# Mutational analysis of a nanobody against a bacterial stress-response A/B barrel protein

A site that joins a helical surface to a short loop and a strand poses a mixed chemical problem. A binder has to cover nonpolar side chains while leaving nearby charges and backbone groups either paired or in contact with water. Here such a site lies on a bacterial stress-response A/B barrel domain-containing protein, and the binder is a 124-residue nanobody. Every structure and binding outcome below comes from computation, with no experimental measurement behind it.

Target sequence: MKNEIHKANDSVLRHVVLFKFKEGTSAIDVKKVEDAFSALPTKIPQILSYEWGLNNSPEGLEKGFTHCFFLTFKSEEDRAIYLPHPDHKAFGQVLTPFLEDVLVIDYWTK

Starting nanobody: EVQLVESGGGLVQPGGSLTLSCAASGFTVRSKNMAWYRQAPGKKRELVAGIDLFDVETYMDSVKGRFTISRDNAKNSVYLQMNSLRAEDTAVYYCATETRGVGSDYDPDDYDLWGQGTLVTVSS

Predicted complex (target, then binder):
Amino acid sequence: MKNEIHKANDSVLRHVVLFKFKEGTSAIDVKKVEDAFSALPTKIPQILSYEWGLNNSPEGLEKGFTHCFFLTFKSEEDRAIYLPHPDHKAFGQVLTPFLEDVLVIDYWTK
Amino acid sequence: EVQLVESGGGLVQPGGSLTLSCAASGFTVRSKNMAWYRQAPGKKRELVAGIDLFDVETYMDSVKGRFTISRDNAKNSVYLQMNSLRAEDTAVYYCATETRGVGSDYDPDDYDLWGQGTLVTVSS
């Protein structure tokens, strides 16, 4: 039996997603993406917490990324259920016609 | 260096099957929209099938139900399974991606990385 290191039992897995939309994407189509992403927490119980916002950074370093969606999972196993989930794929069908680029950052909290 | 290498083309009879492979190097196929295009003599290059970051598959109407695109992340490869082949499927088949961006509009003018192509001939 190995010694258990007391990690913070509150450590969670963050999944942070930034979108850059194609030039000329309408506000209506952007809202469809925002609403579709925001519907995922009600459909995928592995999403422990969820928030999103528009990038308002003042430093000129945003690189065209306008949207941040911030998800929390309790484990890598729950993320592995989320990524191929049918509702996540359905969201992808709403998103990809309008998407120019995506940046993803995943990390365990310290 | 970044490249795509197709293989698996050949001569096949109508109703036959072929599997095309596209091996990628210098990038991870998981991180890109990947597509198969084809070009018959005297015709424009046309989309055959695509697979996006969410594993959503797109097919041209004439191949739906006959062709299947897939991605194998462990082999860093994309495949096109072609069943029930017809004479009109005769073409050079190309694997492609765009090295910048992740859009799924499948406009071939936006794609900047192409393989050398593999010839598929469907003839009795």

Numbering is sequential along each chain and follows no antibody scheme.

In the starting model, the nanobody's CDR2 loop meets the helical surface, with Phe54 against target His88, Gly92, Leu95 and Thr96, and Val56 against target Gln93. In CDR3, Val102 and Gly103 hydrogen-bond to the backbone of target Glu100 and Leu99, respectively. Binder Ser104 hydrogen-bonds to target Thr96, and binder Asp105 forms a salt bridge with target Lys22. Each candidate adds one mutation to the best design so far.

## 1. V102T

V102T replaces a methyl group with a hydroxyl in CDR3, where the valine rests against target Leu99 and Asp101 and pairs its backbone with target Glu100. In the starting design, this mutation seems unfavorable to predicted binding, and it is dropped. The candidate cannot be placed reliably on the target. Since threonine and valine are similar in shape, the added polarity is the likely cause.

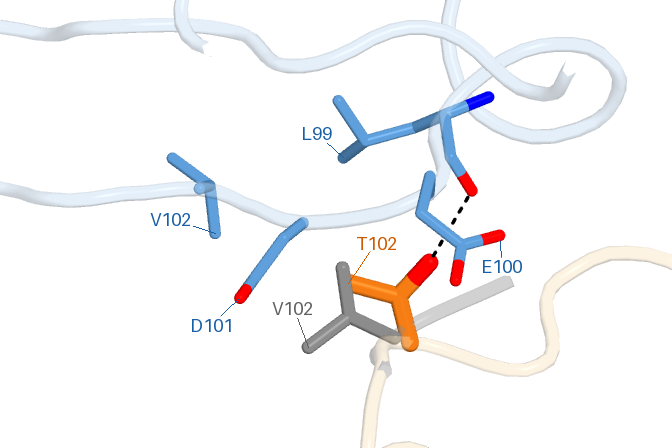
V102T is shown near target Leu99, Glu100 and Asp101, with the old side chain in gray, the new one in orange and target residues in blue. Here and below, any dashes link polar atoms that lie close in one sampled model; a bond that most other predictions lack is treated as absent in the text.

## 2. F54L

F54L removes the CDR2 ring that lies against target His88, Gly92, Leu95 and Thr96. Relative to the best design so far, it is predicted to make the nanobody a poorer binder, so phenylalanine stays. No dependable binding mode emerges. A helical glycine such as target Gly92 leaves a shallow, open surface, which a flat ring may cover better than a branched leucine.

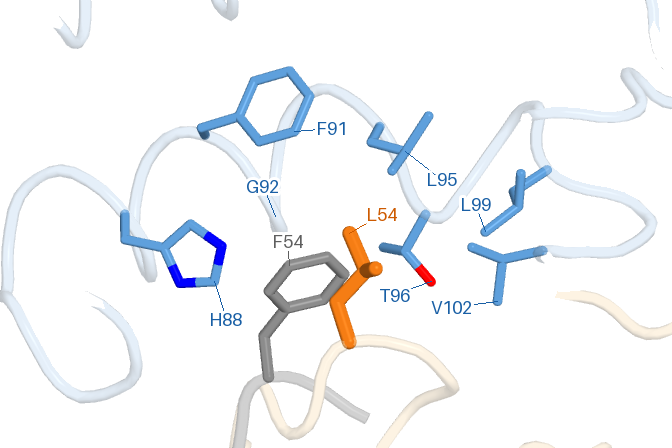
F54L is shown with target residues including His88, Phe91, Gly92, Leu95 and Thr96.

## 3. R100D

R100D reverses the charge of a CDR3 arginine that has no persistent contact with the target. Given this mutation, the candidate is expected to surpass the best design so far in binding, and it is carried forward.

Binder Asp100 only grazes target Lys22 and Glu100. Binder Val102 gains packing against target Thr96, while Val56 leaves target Gln93, and the Val102 and Gly103 backbone bonds to target Glu100 and Leu99 are lost. These contacts do not readily explain the gain, though removing the bulky guanidinium group may help the loop settle.

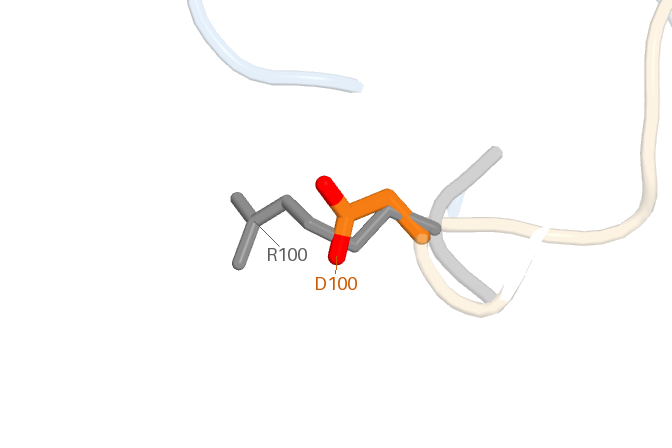
R100D is shown with the old binder laid onto the new pose and no target residue close enough to draw.

## 4. F54I

F54I puts a β-branched side chain in place of binder Phe54, which now touches target Phe91 as well as His88, Gly92, Leu95 and Thr96. The mutation appears unfavorable to modelled binding and is not kept.

Ile54 retains target Gly92, Leu95 and Thr96 but misses His88 and Phe91, and the pose shifts. Binder Asp52 and Val56 find new contacts around target Thr96, while binder Val102 loses its packing there and a backbone bond to target Leu99. Isoleucine probably cannot span the patch as the ring does.

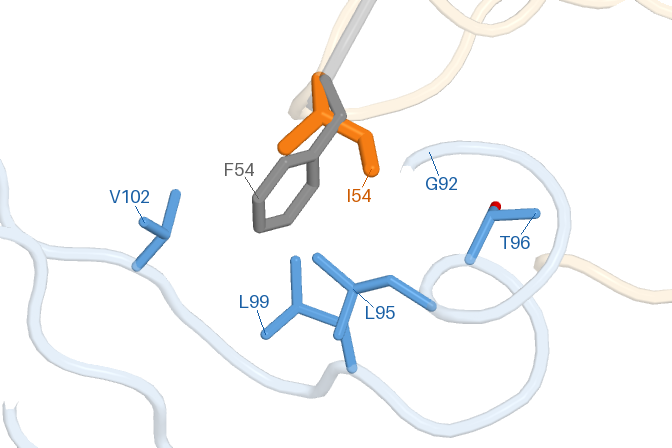
F54I is shown near target Gly92, Leu95 and Thr96, with the old binder laid onto the new pose.

## 5. V56Y

V56Y enlarges a CDR2 valine that currently leans on target Lys89. Compared with the best design so far, it gives a binder computed to be about equivalent, and valine is retained. Tyr56 lies against target Gln93 instead. Binder Val102 switches its backbone bond from target Leu99 to Glu100 and leaves target Thr96, so gains and losses may roughly cancel.

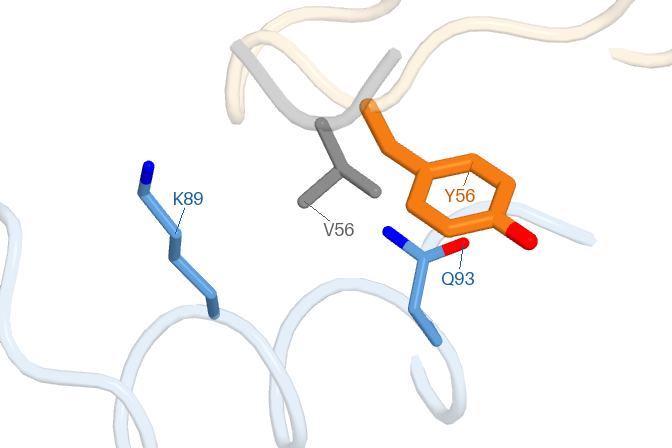
V56Y is shown beside target Lys89 and Gln93.

## 6. F54S

F54S places a small polar residue where the binder's ring covers target His88, Phe91, Gly92, Leu95 and Thr96. The candidate is expected to fall far short of the best design so far in binding, and it is discarded. Its position on the target is uncertain. Serine presumably gives up most of the nonpolar surface that the ring buries against the helix.

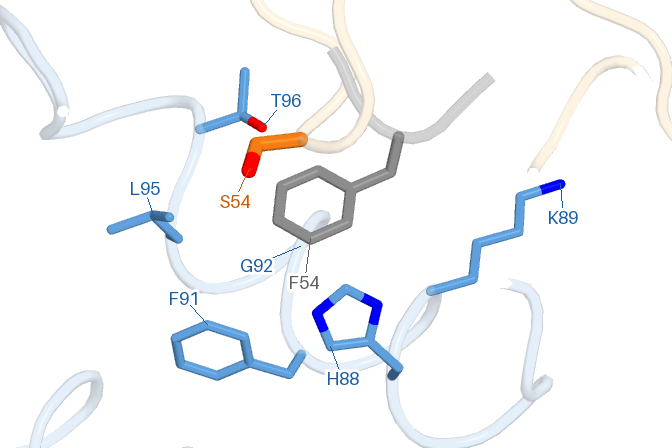
F54S is shown with target His88, Lys89, Phe91, Gly92, Leu95 and Thr96.

## 7. F54W

F54W offers a larger aromatic group to the same helical patch, which binder Phe54 spans from target His88 to Thr96. Placed in the best design so far, it seems to impair predicted binding, and phenylalanine again stays. The model finds no convincing pose. Aromatic character alone is apparently insufficient, and the indole may be too wide for the space.

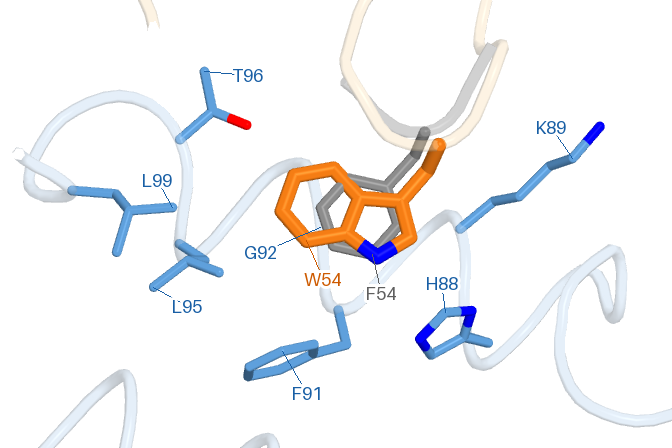
F54W is shown among target residues including His88, Phe91, Gly92, Leu95 and Leu99.

## 8. N33S

N33S shortens a CDR1 asparagine that only brushes target Thr96. Relative to the best design so far, it makes the nanobody a better predicted binder, and it is kept alongside R100D.

Ser33 has no lasting target contact. However, binder Val56 regains target Gln93, and binder Val102 recovers its packing on target Asp101 and its backbone bond to target Glu100 while leaving Thr96. The benefit is probably indirect, with a smaller residue giving the other loops room to seat.

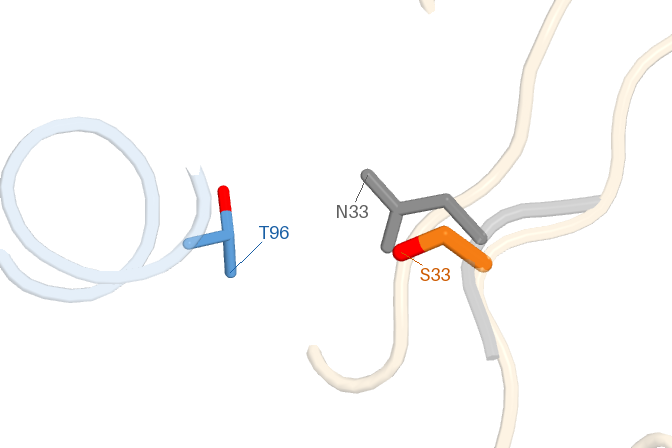
N33S is shown next to target Thr96.

## 9. S104W

S104W introduces an indole at a CDR3 serine whose backbone now hydrogen-bonds to that of target Thr96. With this mutation, expected binding falls far below that of the best design so far, and serine is retained. No trustworthy complex is obtained. A backbone bond requires close approach, which probably leaves too little room for tryptophan.

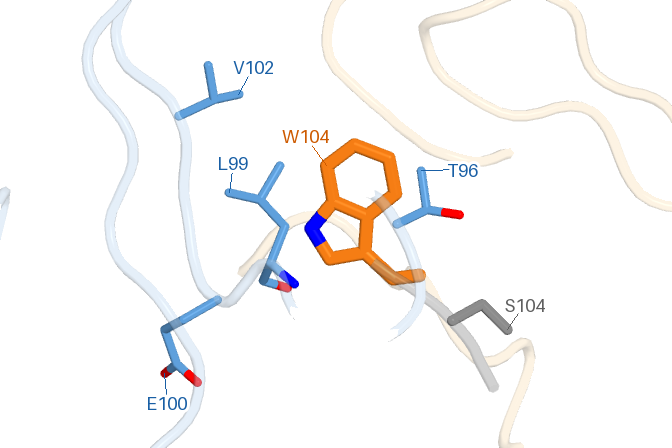
S104W is shown with the target's Thr96, Leu99, Glu100 and Val102.

## 10. D100N

D100N neutralizes binder Asp100, which has only marginal contact with target Glu100. The mutation seems inconsequential for predicted binding, so aspartate stays. Asn100 skims target Lys22 and Glu100, while binder Val56 loses target Gln93 and binder Val102 loses its contacts with target Glu100 and Asp101. The result suggests that the benefit of R100D does not depend on a negative charge.

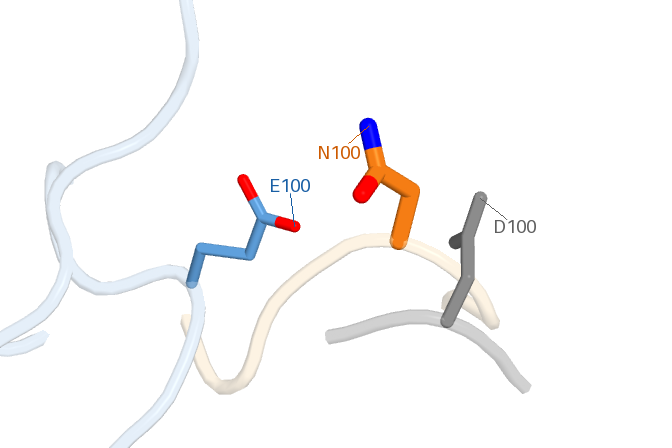
D100N in the binder is shown near target Glu100.

## 11. S104T

S104T adds a methyl group to the binder serine that pairs its backbone with target Thr96. Against the best design so far, the result is modelled as a comparable binder, and it is not adopted.

Thr104 rests on target Thr96 and Leu99 and hydrogen-bonds to target Lys22 and the Leu99 backbone. In exchange, binder Glu98 loses a salt bridge to that lysine, and binder Gly103 loses its backbone bond to that leucine. The new interactions seem simply to replace old ones with the same partners.

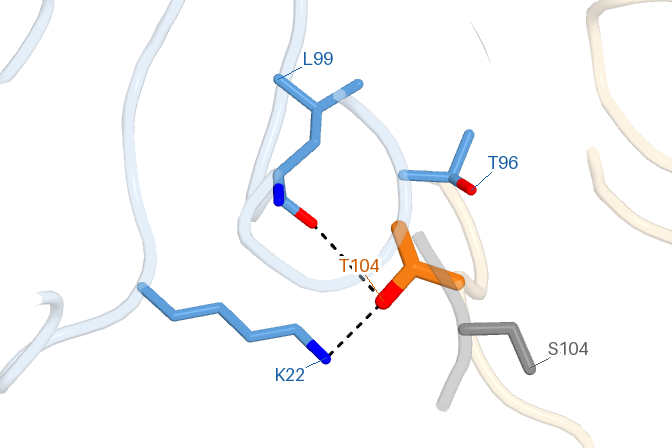
S104T is shown with target Lys22, Thr96 and Leu99.

## 12. G101A

G101A adds a methyl group to a CDR3 glycine that scarcely reaches target Glu100. Given this mutation, the candidate is expected to surpass the best design so far in binding by a wide margin, and G101A joins R100D and N33S.

Ala101 makes only glancing contact with target Lys22, Leu99 and Glu100, too little to explain the gain. Alanine permits fewer backbone conformations than glycine, so it may hold the adjacent binder Val102 and Gly103 nearer their bound arrangement.

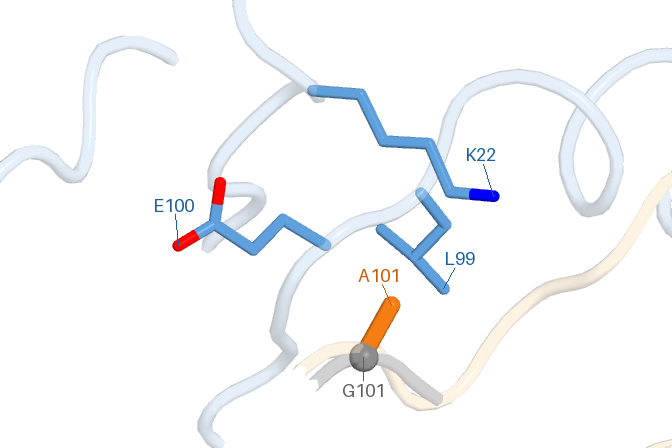
G101A is shown near target Lys22, Leu99 and Glu100.

## 13. S104E

S104E brings a longer, charged side chain to binder Ser104, still backbone-bonded to target Thr96. In the best design so far, it appears unfavorable to computed binding and is dropped. Glu104 keeps that bond, but binder Asp52 comes off target Thr96, and the binder Gly103 backbone loses a hydrogen bond to target Lys22. The carboxylate may disturb the polar network around the lysine or be costly to shield from water.

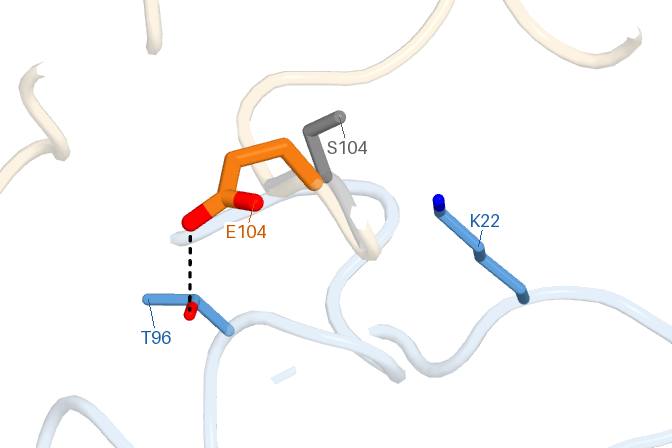
S104E is shown with target Lys22 and Thr96.

## 14. D100K

D100K returns a positive charge to binder position 100, where aspartate lightly touches target Glu100. Relative to the best design so far, it yields a roughly equivalent binder in the prediction, and aspartate remains. Lys100 makes the same faint contact. With acidic, neutral and basic residues all tolerated, the earlier disadvantage of arginine probably reflects something other than charge.

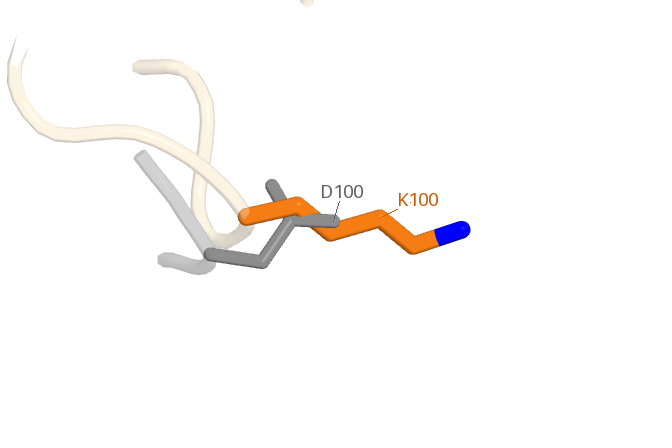
D100K is shown with no target residue close enough to draw.

## 15. G103N

G103N adds a side chain to the CDR3 glycine whose backbone hydrogen-bonds to target Lys22 and Leu99. The candidate is expected to bind far less well than the best design so far, and glycine is kept.

Asn103 makes neither bond and merely grazes target Lys22. Binder Glu98 also loses its salt bridge, and binder Asp52 and Ser104 lose their contacts with target Thr96. Glycine likely allows a close approach or a backbone turn that asparagine cannot reproduce.

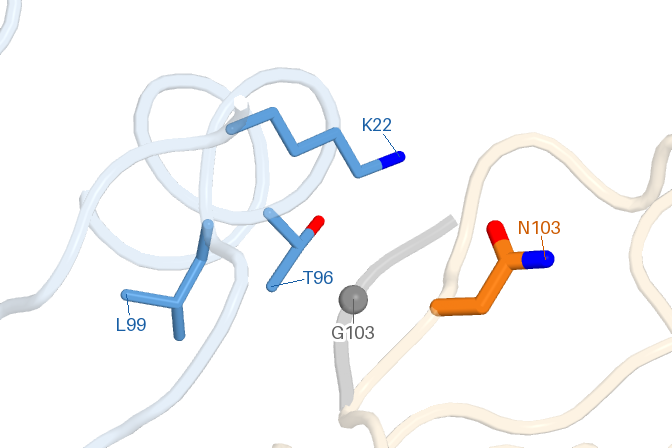
G103N is shown with target Lys22, Thr96 and Leu99.

## 16. E98D

E98D shortens the CDR3 glutamate that forms a salt bridge with target Lys22. It seems to make little difference to predicted binding and is not carried forward. Asp98 has no consistent target contact, and binder Asp52 no longer rests on target Thr96. The bridge may contribute little, as is common when water competes for both charges.

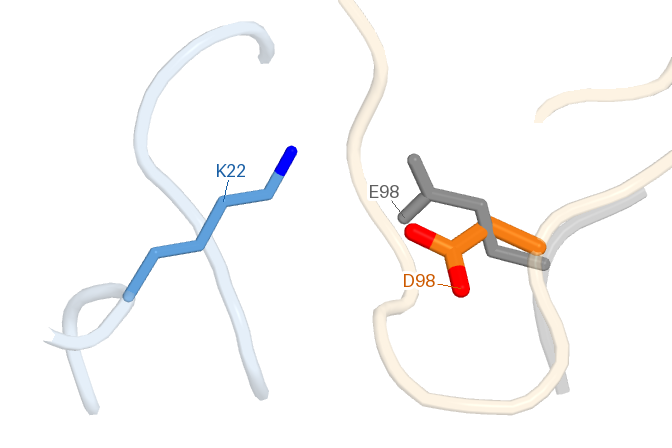
E98D is shown near target Lys22.

## 17. E98Q

E98Q preserves the length of binder Glu98 but removes the charge that pairs with target Lys22. Compared with the best design so far, the candidate is predicted to be a similar binder, so glutamate stays. Gln98 only just reaches the lysine, which supports the inference that this salt bridge is dispensable.

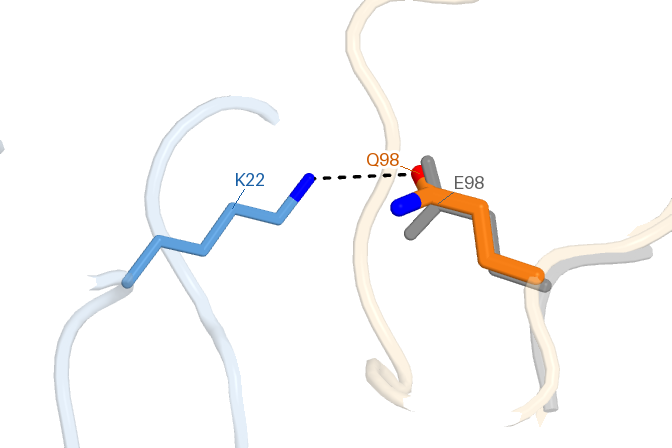
E98Q is shown beside target Lys22.

## The resulting design and the preferences of the site

The best design overall carries N33S, R100D and G101A. It is predicted to bind far better than the starting nanobody, although confidence in its modelled interface is only moderate.

Final nanobody: EVQLVESGGGLVQPGGSLTLSCAASGFTVRSKSMAWYRQAPGKKRELVAGIDLFDVETYMDSVKGRFTISRDNAKNSVYLQMNSLRAEDTAVYYCATETDAVGSDYDPDDYDLWGQGTLVTVSS

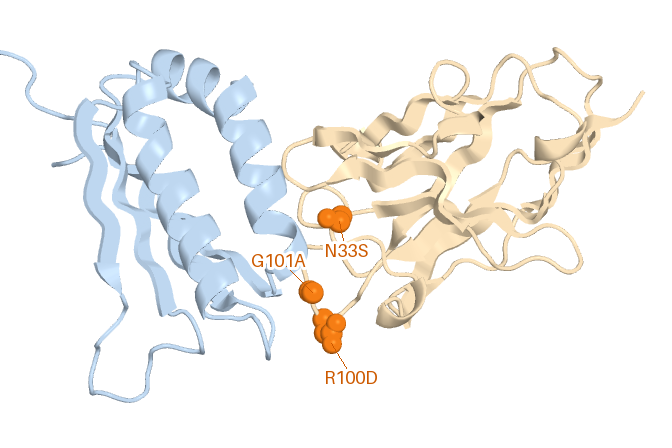
The final complex is shown with the target in pale blue, the binder in pale orange and the side chains introduced by N33S, R100D and G101A as orange spheres.

The predictions favor a binder that holds this target in two places. On the helical surface, they favor phenylalanine at binder position 54, spanning target His88, Phe91, Gly92, Leu95 and Thr96. Leucine, isoleucine, tryptophan and especially serine are best avoided there. Binder Asp52 and Val56 add contacts with target Lys89, Gln93 and Thr96, and position 56 also accepts tyrosine.

Along the target's loop and strand, the predictions favor a CDR3 that comes close enough for backbone hydrogen bonds. This means nonpolar valine over threonine at binder position 102, glycine at 103, and a small serine or threonine at 104, where glutamate and particularly tryptophan are disfavored. Binder Asp105 extends the contact to target Pro97.

Around these anchors, the predicted gains come from binder residues that hardly touch the target: serine at 33, alanine in place of glycine at 101, and replacement of arginine at 100. Charge at binder positions 98 and 100 appears to matter less than the fit of the ring and the shape of the loop.